# Design review: a minibinder for a 4Fe-4S ferredoxin

The target was a 4Fe-4S ferredoxin.

Target sequence: MKEYKGVPREKIPWYPRVDYDKCVGCRQCFEFCGNNVYEWDDENNHPVVRNPNNCVINCIACAKICPQEAISFPSKEKIEEVVKQLKGE

Starting binder sequence: GLSKNVLRKMRRMKRRAKKKVVRYMKKDPFMSKREARRADRVMDKMPYSQVMALLIGGQVMAGEGDDLPEEVKENHIRNYYRVARKIKRAIN

All structures and binding outcomes described here were predicted by computation, and none was measured.

## Round 1: S49A

S49A, in helix 3 of the binder, came out ahead of the starting design in the prediction. The serine had rested against target E31 and F32 while its backbone hydrogen-bonded to Q28. Alanine kept all of this and also packed against Q28. Farther away, binder N75 gained a hydrogen bond to target N35 and contact with V56. A small nonpolar side chain probably suited the space beside the F32 ring better than a hydroxyl did. S49A was carried forward.

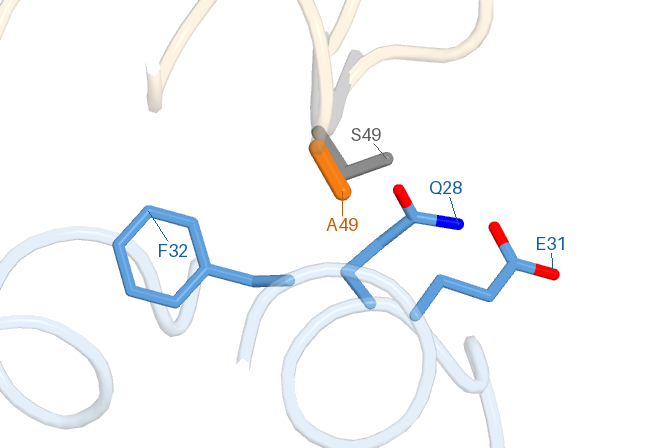
S49A beside target Q28, E31 and F32, with the old side chain in gray, the new one in orange and target residues in blue. In every panel, a dashed line is a polar contact in that particular model; the text follows the consensus of the predictions, so the two can differ.

## Round 2: Y48S/P69D

Y48S/P69D came out ahead of the running best in the prediction. In helix 3, tyrosine had lain against target Q28 and I65 and hydrogen-bonded to the I65 backbone, whereas serine bonded to Q28. In the loop before helix 4, aspartate replaced proline's packing against target N58 with a hydrogen bond. Binder N79 and R82 also gained bonds to the target F32 backbone, and binder M13 moved from target P67 to I65, although the A49 backbone bond and binder I56's contact with target A61 were lost.

Short polar side chains may have suited the target's amides and let the binder settle differently, but neither substitution was tested alone. Both were kept.

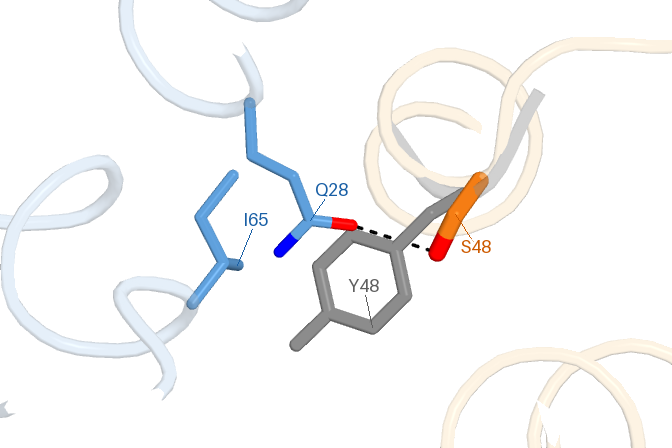
Y48S shown with target Q28 and I65.

## Round 3: G65M

The loop substitution G65M finished level with the running best. Glycine had made no lasting contact, and methionine only grazed target K64, while binder E71 lost its salt bridge to target K2. The added side chain apparently found little surface to bury against, and G65 stayed.

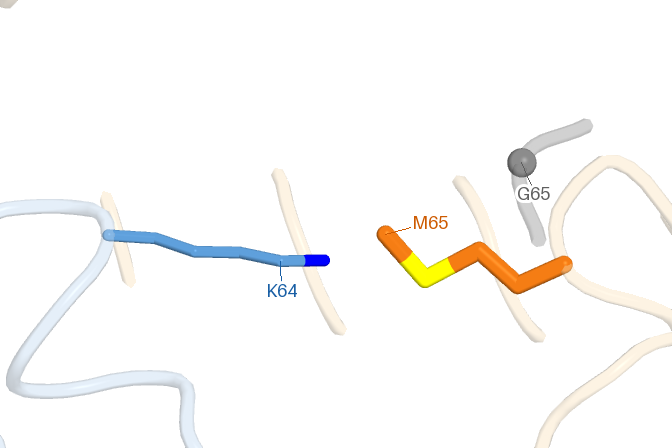
G65M shown with target K64.

## Round 4: L7R

L7R, in helix 1, left the prediction essentially unchanged. Neither leucine nor arginine held a contact with the target, which probably explained the tolerance for a new charge. Binder M13 regained target P67, and binder N79 and R82 lost their bonds to the F32 backbone at no evident net cost. The substitution was not kept.

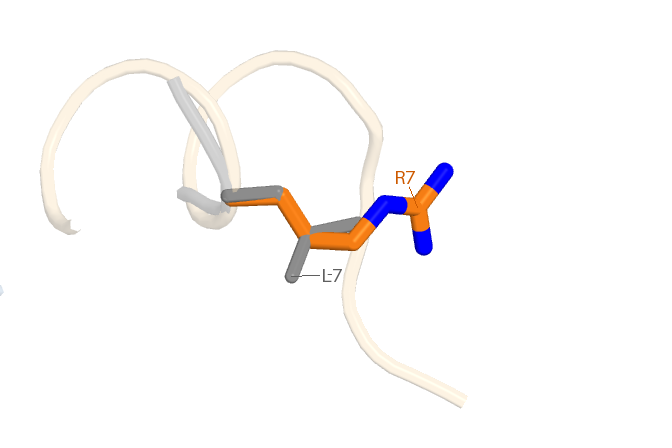
L7R, with no target residue near enough to be drawn.

## Round 5: P47S

With P47S, just before helix 3, the design came out about even with the running best. Proline had packed against target E31, which serine only brushed. Binder M10 also lost contact with target Q28, and binder N79 its bond to F32. The proline ring therefore seemed dispensable, but serine offered no advantage and P47 remained.

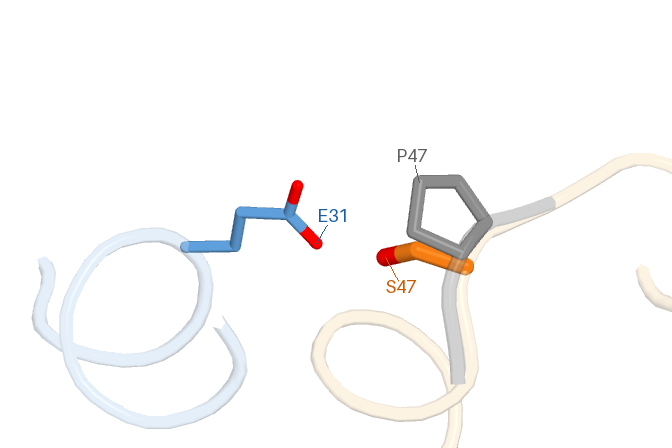
P47S shown with target E31.

## Round 6: D66N

D66N came out neither ahead nor behind in the prediction. This loop residue had no stable target partner as either an acid or an amide, and the rest of the interface was unchanged. Its charge appeared to matter little, and D66 was retained.

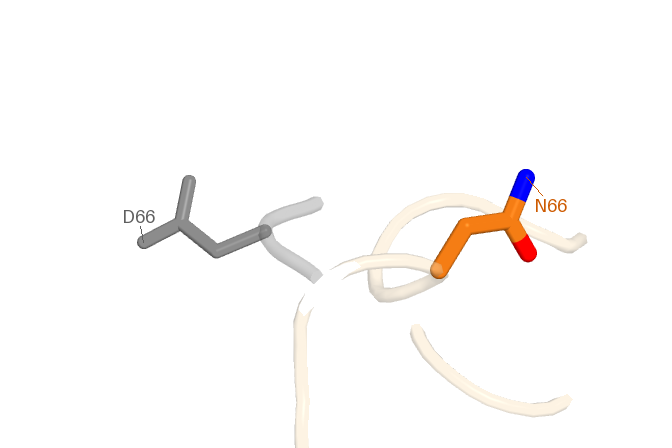
D66N, with the old binder laid onto the new pose and no target residue close enough to draw.

## Round 7: N79R

The prediction put N79R, in helix 4, level with the running best. Arginine preserved asparagine's hydrogen bond to the target F32 backbone, reached the C33 backbone as well and lay against F32. However, binder R82 lost its own bond to F32, and at target Q28 a bond from the binder A49 backbone replaced that from S48. The longer donor seemed to redistribute interactions without a net gain, and it was not adopted.

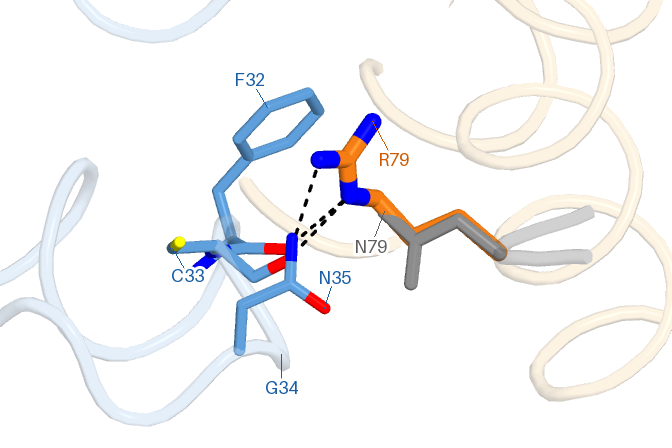
N79R shown with target F32, C33, G34 and N35.

## Round 8: A53F

A53F, in helix 3, came out far behind in the prediction. Alanine had sat directly against target F32. Phenylalanine touched F32 and C33, and binder I56 regained target A61, but the hydrogen bonds from binder S48 to Q28 and from N79 to F32 disappeared. A ring probably needed more room than this close approach allowed, shifting the binder despite the added contact. A53 stayed.

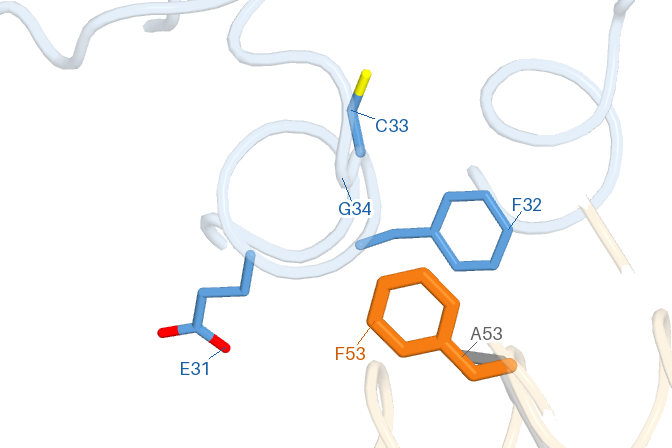
A53F shown with target E31, F32, C33 and G34.

## Round 9: E71D

Shortening a helix 4 acid with E71D made no appreciable difference to the prediction. Glutamate had formed a salt bridge with target K2 and packed against V56. Aspartate lost the bridge and scarcely reached V56. As in round 3, the charge pair seemed to contribute little to predicted binding. The running best kept E71.

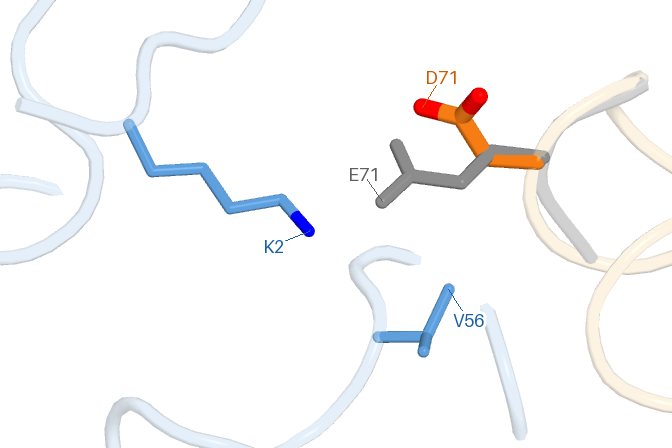
E71D shown with target K2 and V56.

## Round 10: N75Q

N75Q, also in helix 4, came out on a par with the running best. The longer amide kept the hydrogen bond to target N35 but gave up contact with V56. Elsewhere, binder S48, N79 and R82 lost their hydrogen bonds, while packing was gained at target P67, A61 and N58. Either amide appeared able to serve N35, and N75 was left in place.

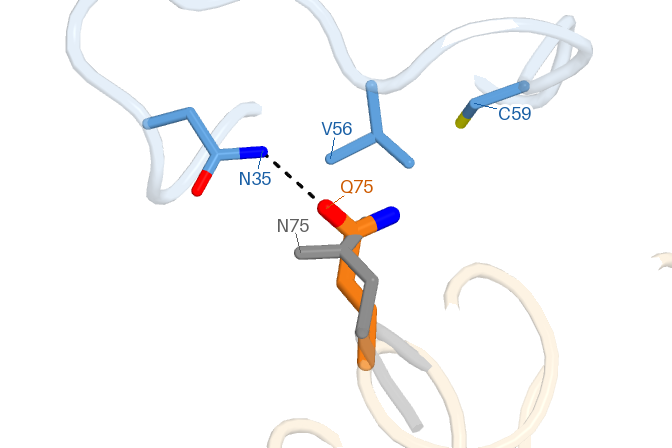
N75Q shown with target N35, V56 and C59.

## Round 11: N79V

N79V fell far behind the running best in the prediction. Valine's side chain could not replace the hydrogen bond to the target F32 backbone and made no sustained contact, and binder S48 and R82 lost their bonds too. Set beside the tolerated arginine, this suggested a preference for a donor at position 79. Yet the same bonds had vanished harmlessly in round 10, so contacts alone did not explain the size of the drop. Valine's branched shape may also have suited the helix poorly. It was discarded.

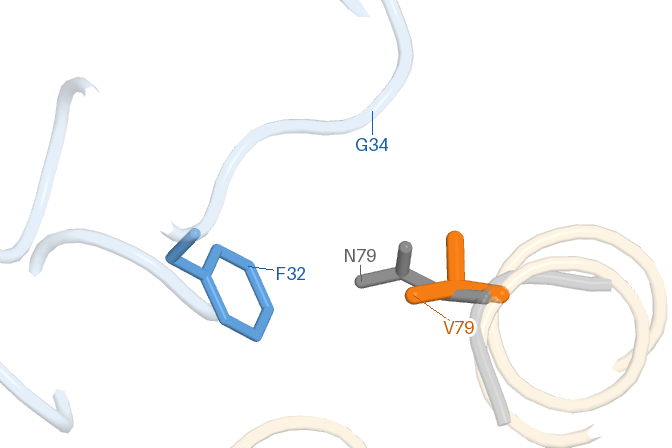
N79V shown with target F32 and G34.

## Round 12: N5K/M31F

The pair N5K/M31F ended level in the prediction. Binder position 5, in helix 1, and position 31, in a loop, had no persistent target contact before or after. Binder M13 picked up target P67, while binder M10 lost Q28 and binder N79 and R82 lost their bonds to F32. These shifts had no evident net effect, and neither substitution was carried forward.

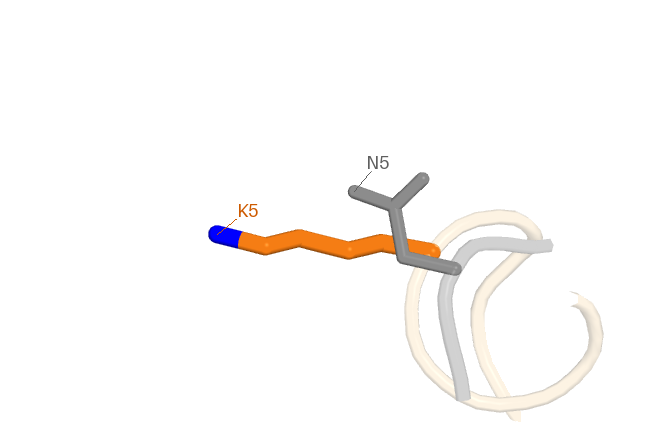
N5K, with no target residue within drawing distance.

## Round 13: Q50Y

Q50Y, in helix 3, came out ahead in the prediction. Glutamine had made no lasting contact, whereas tyrosine lay against target E31. Binder R82 also gained a hydrogen bond to the E31 backbone and contact with target G34, and nothing was lost. The ring plausibly covered the nonpolar stem of the glutamate, widening the interface where there was room for bulk. Q50Y joined Y48S, S49A and P69D in the running best.

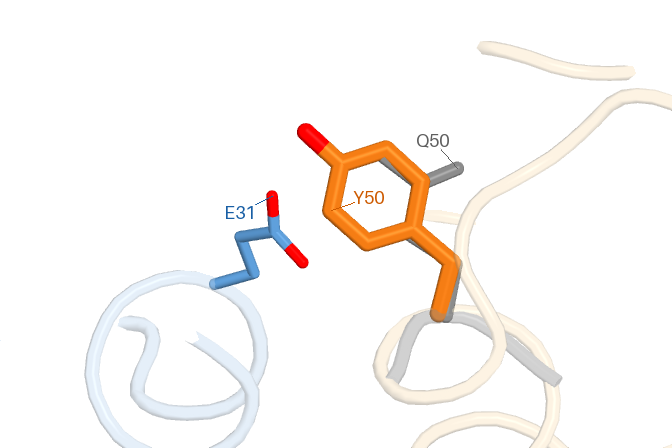
Q50Y shown with target E31.

## Round 14: N75L

With N75L, the design came out behind the new running best. Leucine kept contact with target V56 and added C59, but could not hydrogen-bond to N35. Among other shifts, binder P47 and A49 lost their packing against target E31. Since glutamine had kept the N35 bond and been tolerated, that polar interaction was probably worth more than extra hydrophobic contact. N75 was retained.

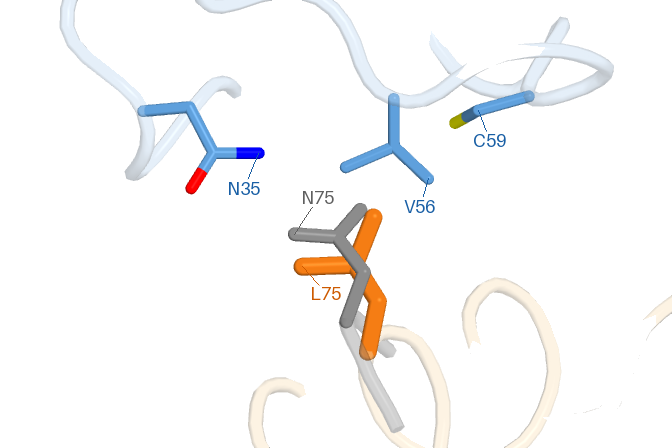
N75L shown with target N35, V56 and C59.

## Round 15: A49R

The prediction placed A49R far behind. Alanine had nestled among target Q28, E31 and F32, but arginine touched only F32. Its binder neighbours also let go, P47 and Y50 losing target E31 and S48 its bond to Q28. Gains elsewhere, including a salt bridge from binder D66 to target K64, did not compensate. The long, charged side chain most likely pried the start of helix 3 away from the target, and it was not kept.

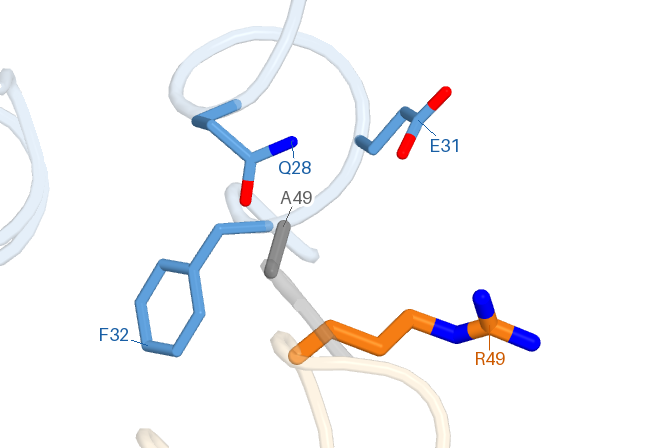
A49R shown with target Q28, E31 and F32.

## Round 16: L2E

L2E, near the binder's N terminus, came out even with the running best. Leucine had rested against target V24 and C26, and glutamate held neither contact. Binder V6 meanwhile gained packing against target P67 and Q68, which may have offset the loss. This end of the interface seemed adaptable, and L2 stayed.

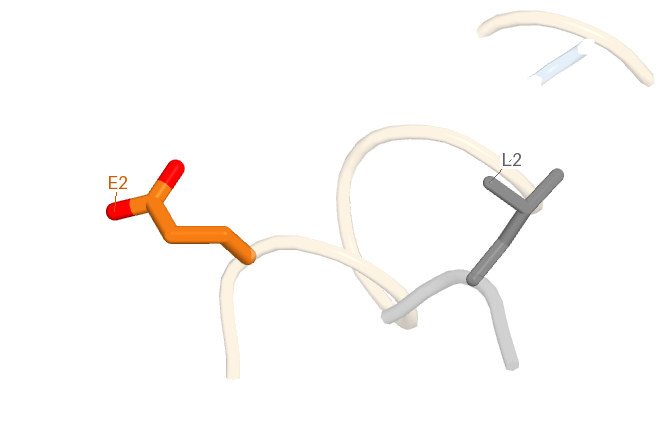
L2E, with the old binder superimposed on the new pose and no target residue near enough to draw.

## Round 17: N75S/N79Y

N75S/N79Y, both in helix 4, came out behind in the prediction. Serine only skimmed target N35 and V56, losing asparagine's hydrogen bond. Tyrosine gave up the target F32 backbone bond but packed against F32 and G34, bonding to the G34 and N35 backbones and the N35 side chain. Elsewhere, binder P47 and Y50 lost target E31, and binder M10 lost Q28. Either the weakened contact at position 75 or a shift caused by the ring could have been responsible. The two were not separated, and neither was kept.

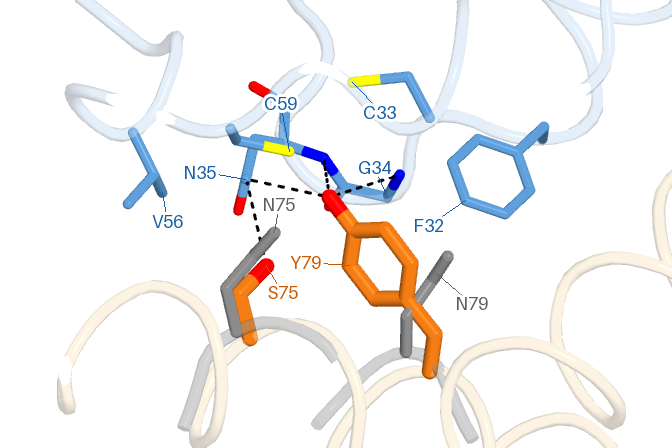
N75S/N79Y shown with target F32, C33, G34, N35, V56 and C59.

## Round 18: V72Y

V72Y, in helix 4, landed far behind the running best in the prediction. Tyrosine met the same target residues as valine, N58 and C59, so the local contacts did not explain the result. Across the interface, binder P47 lost target E31, S48 lost its bond to Q28, and A49 traded packing against Q28 for a backbone hydrogen bond. The larger side chain may have acted as a wedge that tilted the binder. V72 remained.

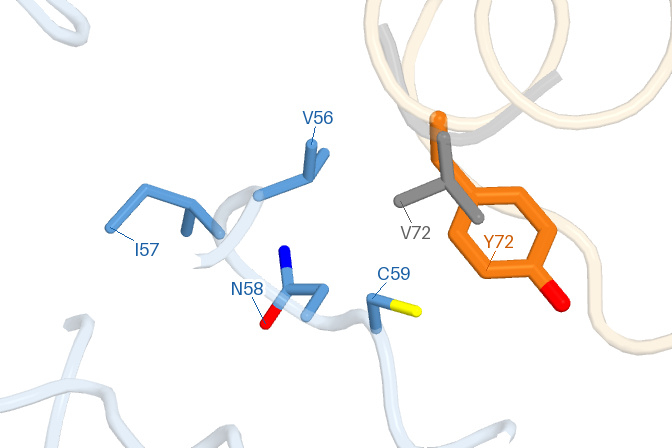
V72Y shown with target V56, I57, N58 and C59.

## Round 19: A49V/H76E

Together, A49V/H76E came out far behind in the prediction. Valine kept alanine's contacts with target Q28, E31 and F32, but neighbouring binder P47 lost E31 and S48 lost its bond to Q28. In helix 4, histidine had only grazed target C59 and A61, and glutamate touched these and F32 just as lightly. Crowding at position 49 would fit the arginine result, but a charge beside a largely nonpolar patch could also have been costly. The cause remained unresolved, and both substitutions were dropped.

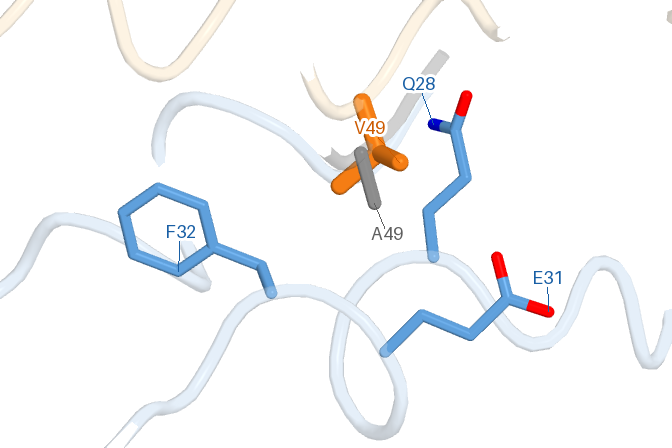
A49V shown with target Q28, E31 and F32.

## The final design and what the target wants

The best design overall was that of round 13, carrying Y48S/S49A/Q50Y/P69D. It came out far ahead of the starting design in the prediction, and its interface was modelled with confidence.

Final binder sequence: GLSKNVLRKMRRMKRRAKKKVVRYMKKDPFMSKREARRADRVMDKMPSAYVMALLIGGQVMAGEGDDLDEEVKENHIRNYYRVARKIKRAIN

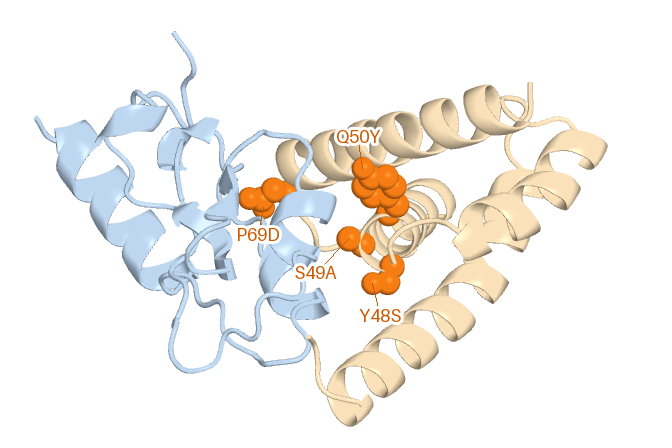
The final complex, with the target in pale blue, the binder in pale orange and the side chains that differ from the start as orange spheres.

The predictions favored a close fit of binder helix 3 against target Q28, E31 and F32. That meant alanine at positions 49 and 53, with an aromatic ring at position 50, where it could lie against E31. Binder M52 and I56 added nonpolar contact with target I65 and F32, while binder V6, K9, M10 and M13 covered the patch around target V24, C26, I65 and P67. These supporting positions were never varied.

Around helix 4, the predictions favored a compact valine at position 72 against target N58 and C59, an amide at 75 for target N35, and a donor such as asparagine or arginine at 79 for the F32 backbone, with binder R82 bonding alongside. The short polar binder residues S48 and D69 were favored as a pair, facing target Q28 and N58.

The changes to avoid, by these predictions, were large side chains at binder positions 49, 53 and 72 and aliphatic replacements for the amides at 75 and 79. Substitutions away from the interface made little difference, as did losing the salt bridge to target K2. Added contacts alone were a poor guide to predicted binding, since several designs that gained them fell behind while loosening the fit around target Q28 and E31.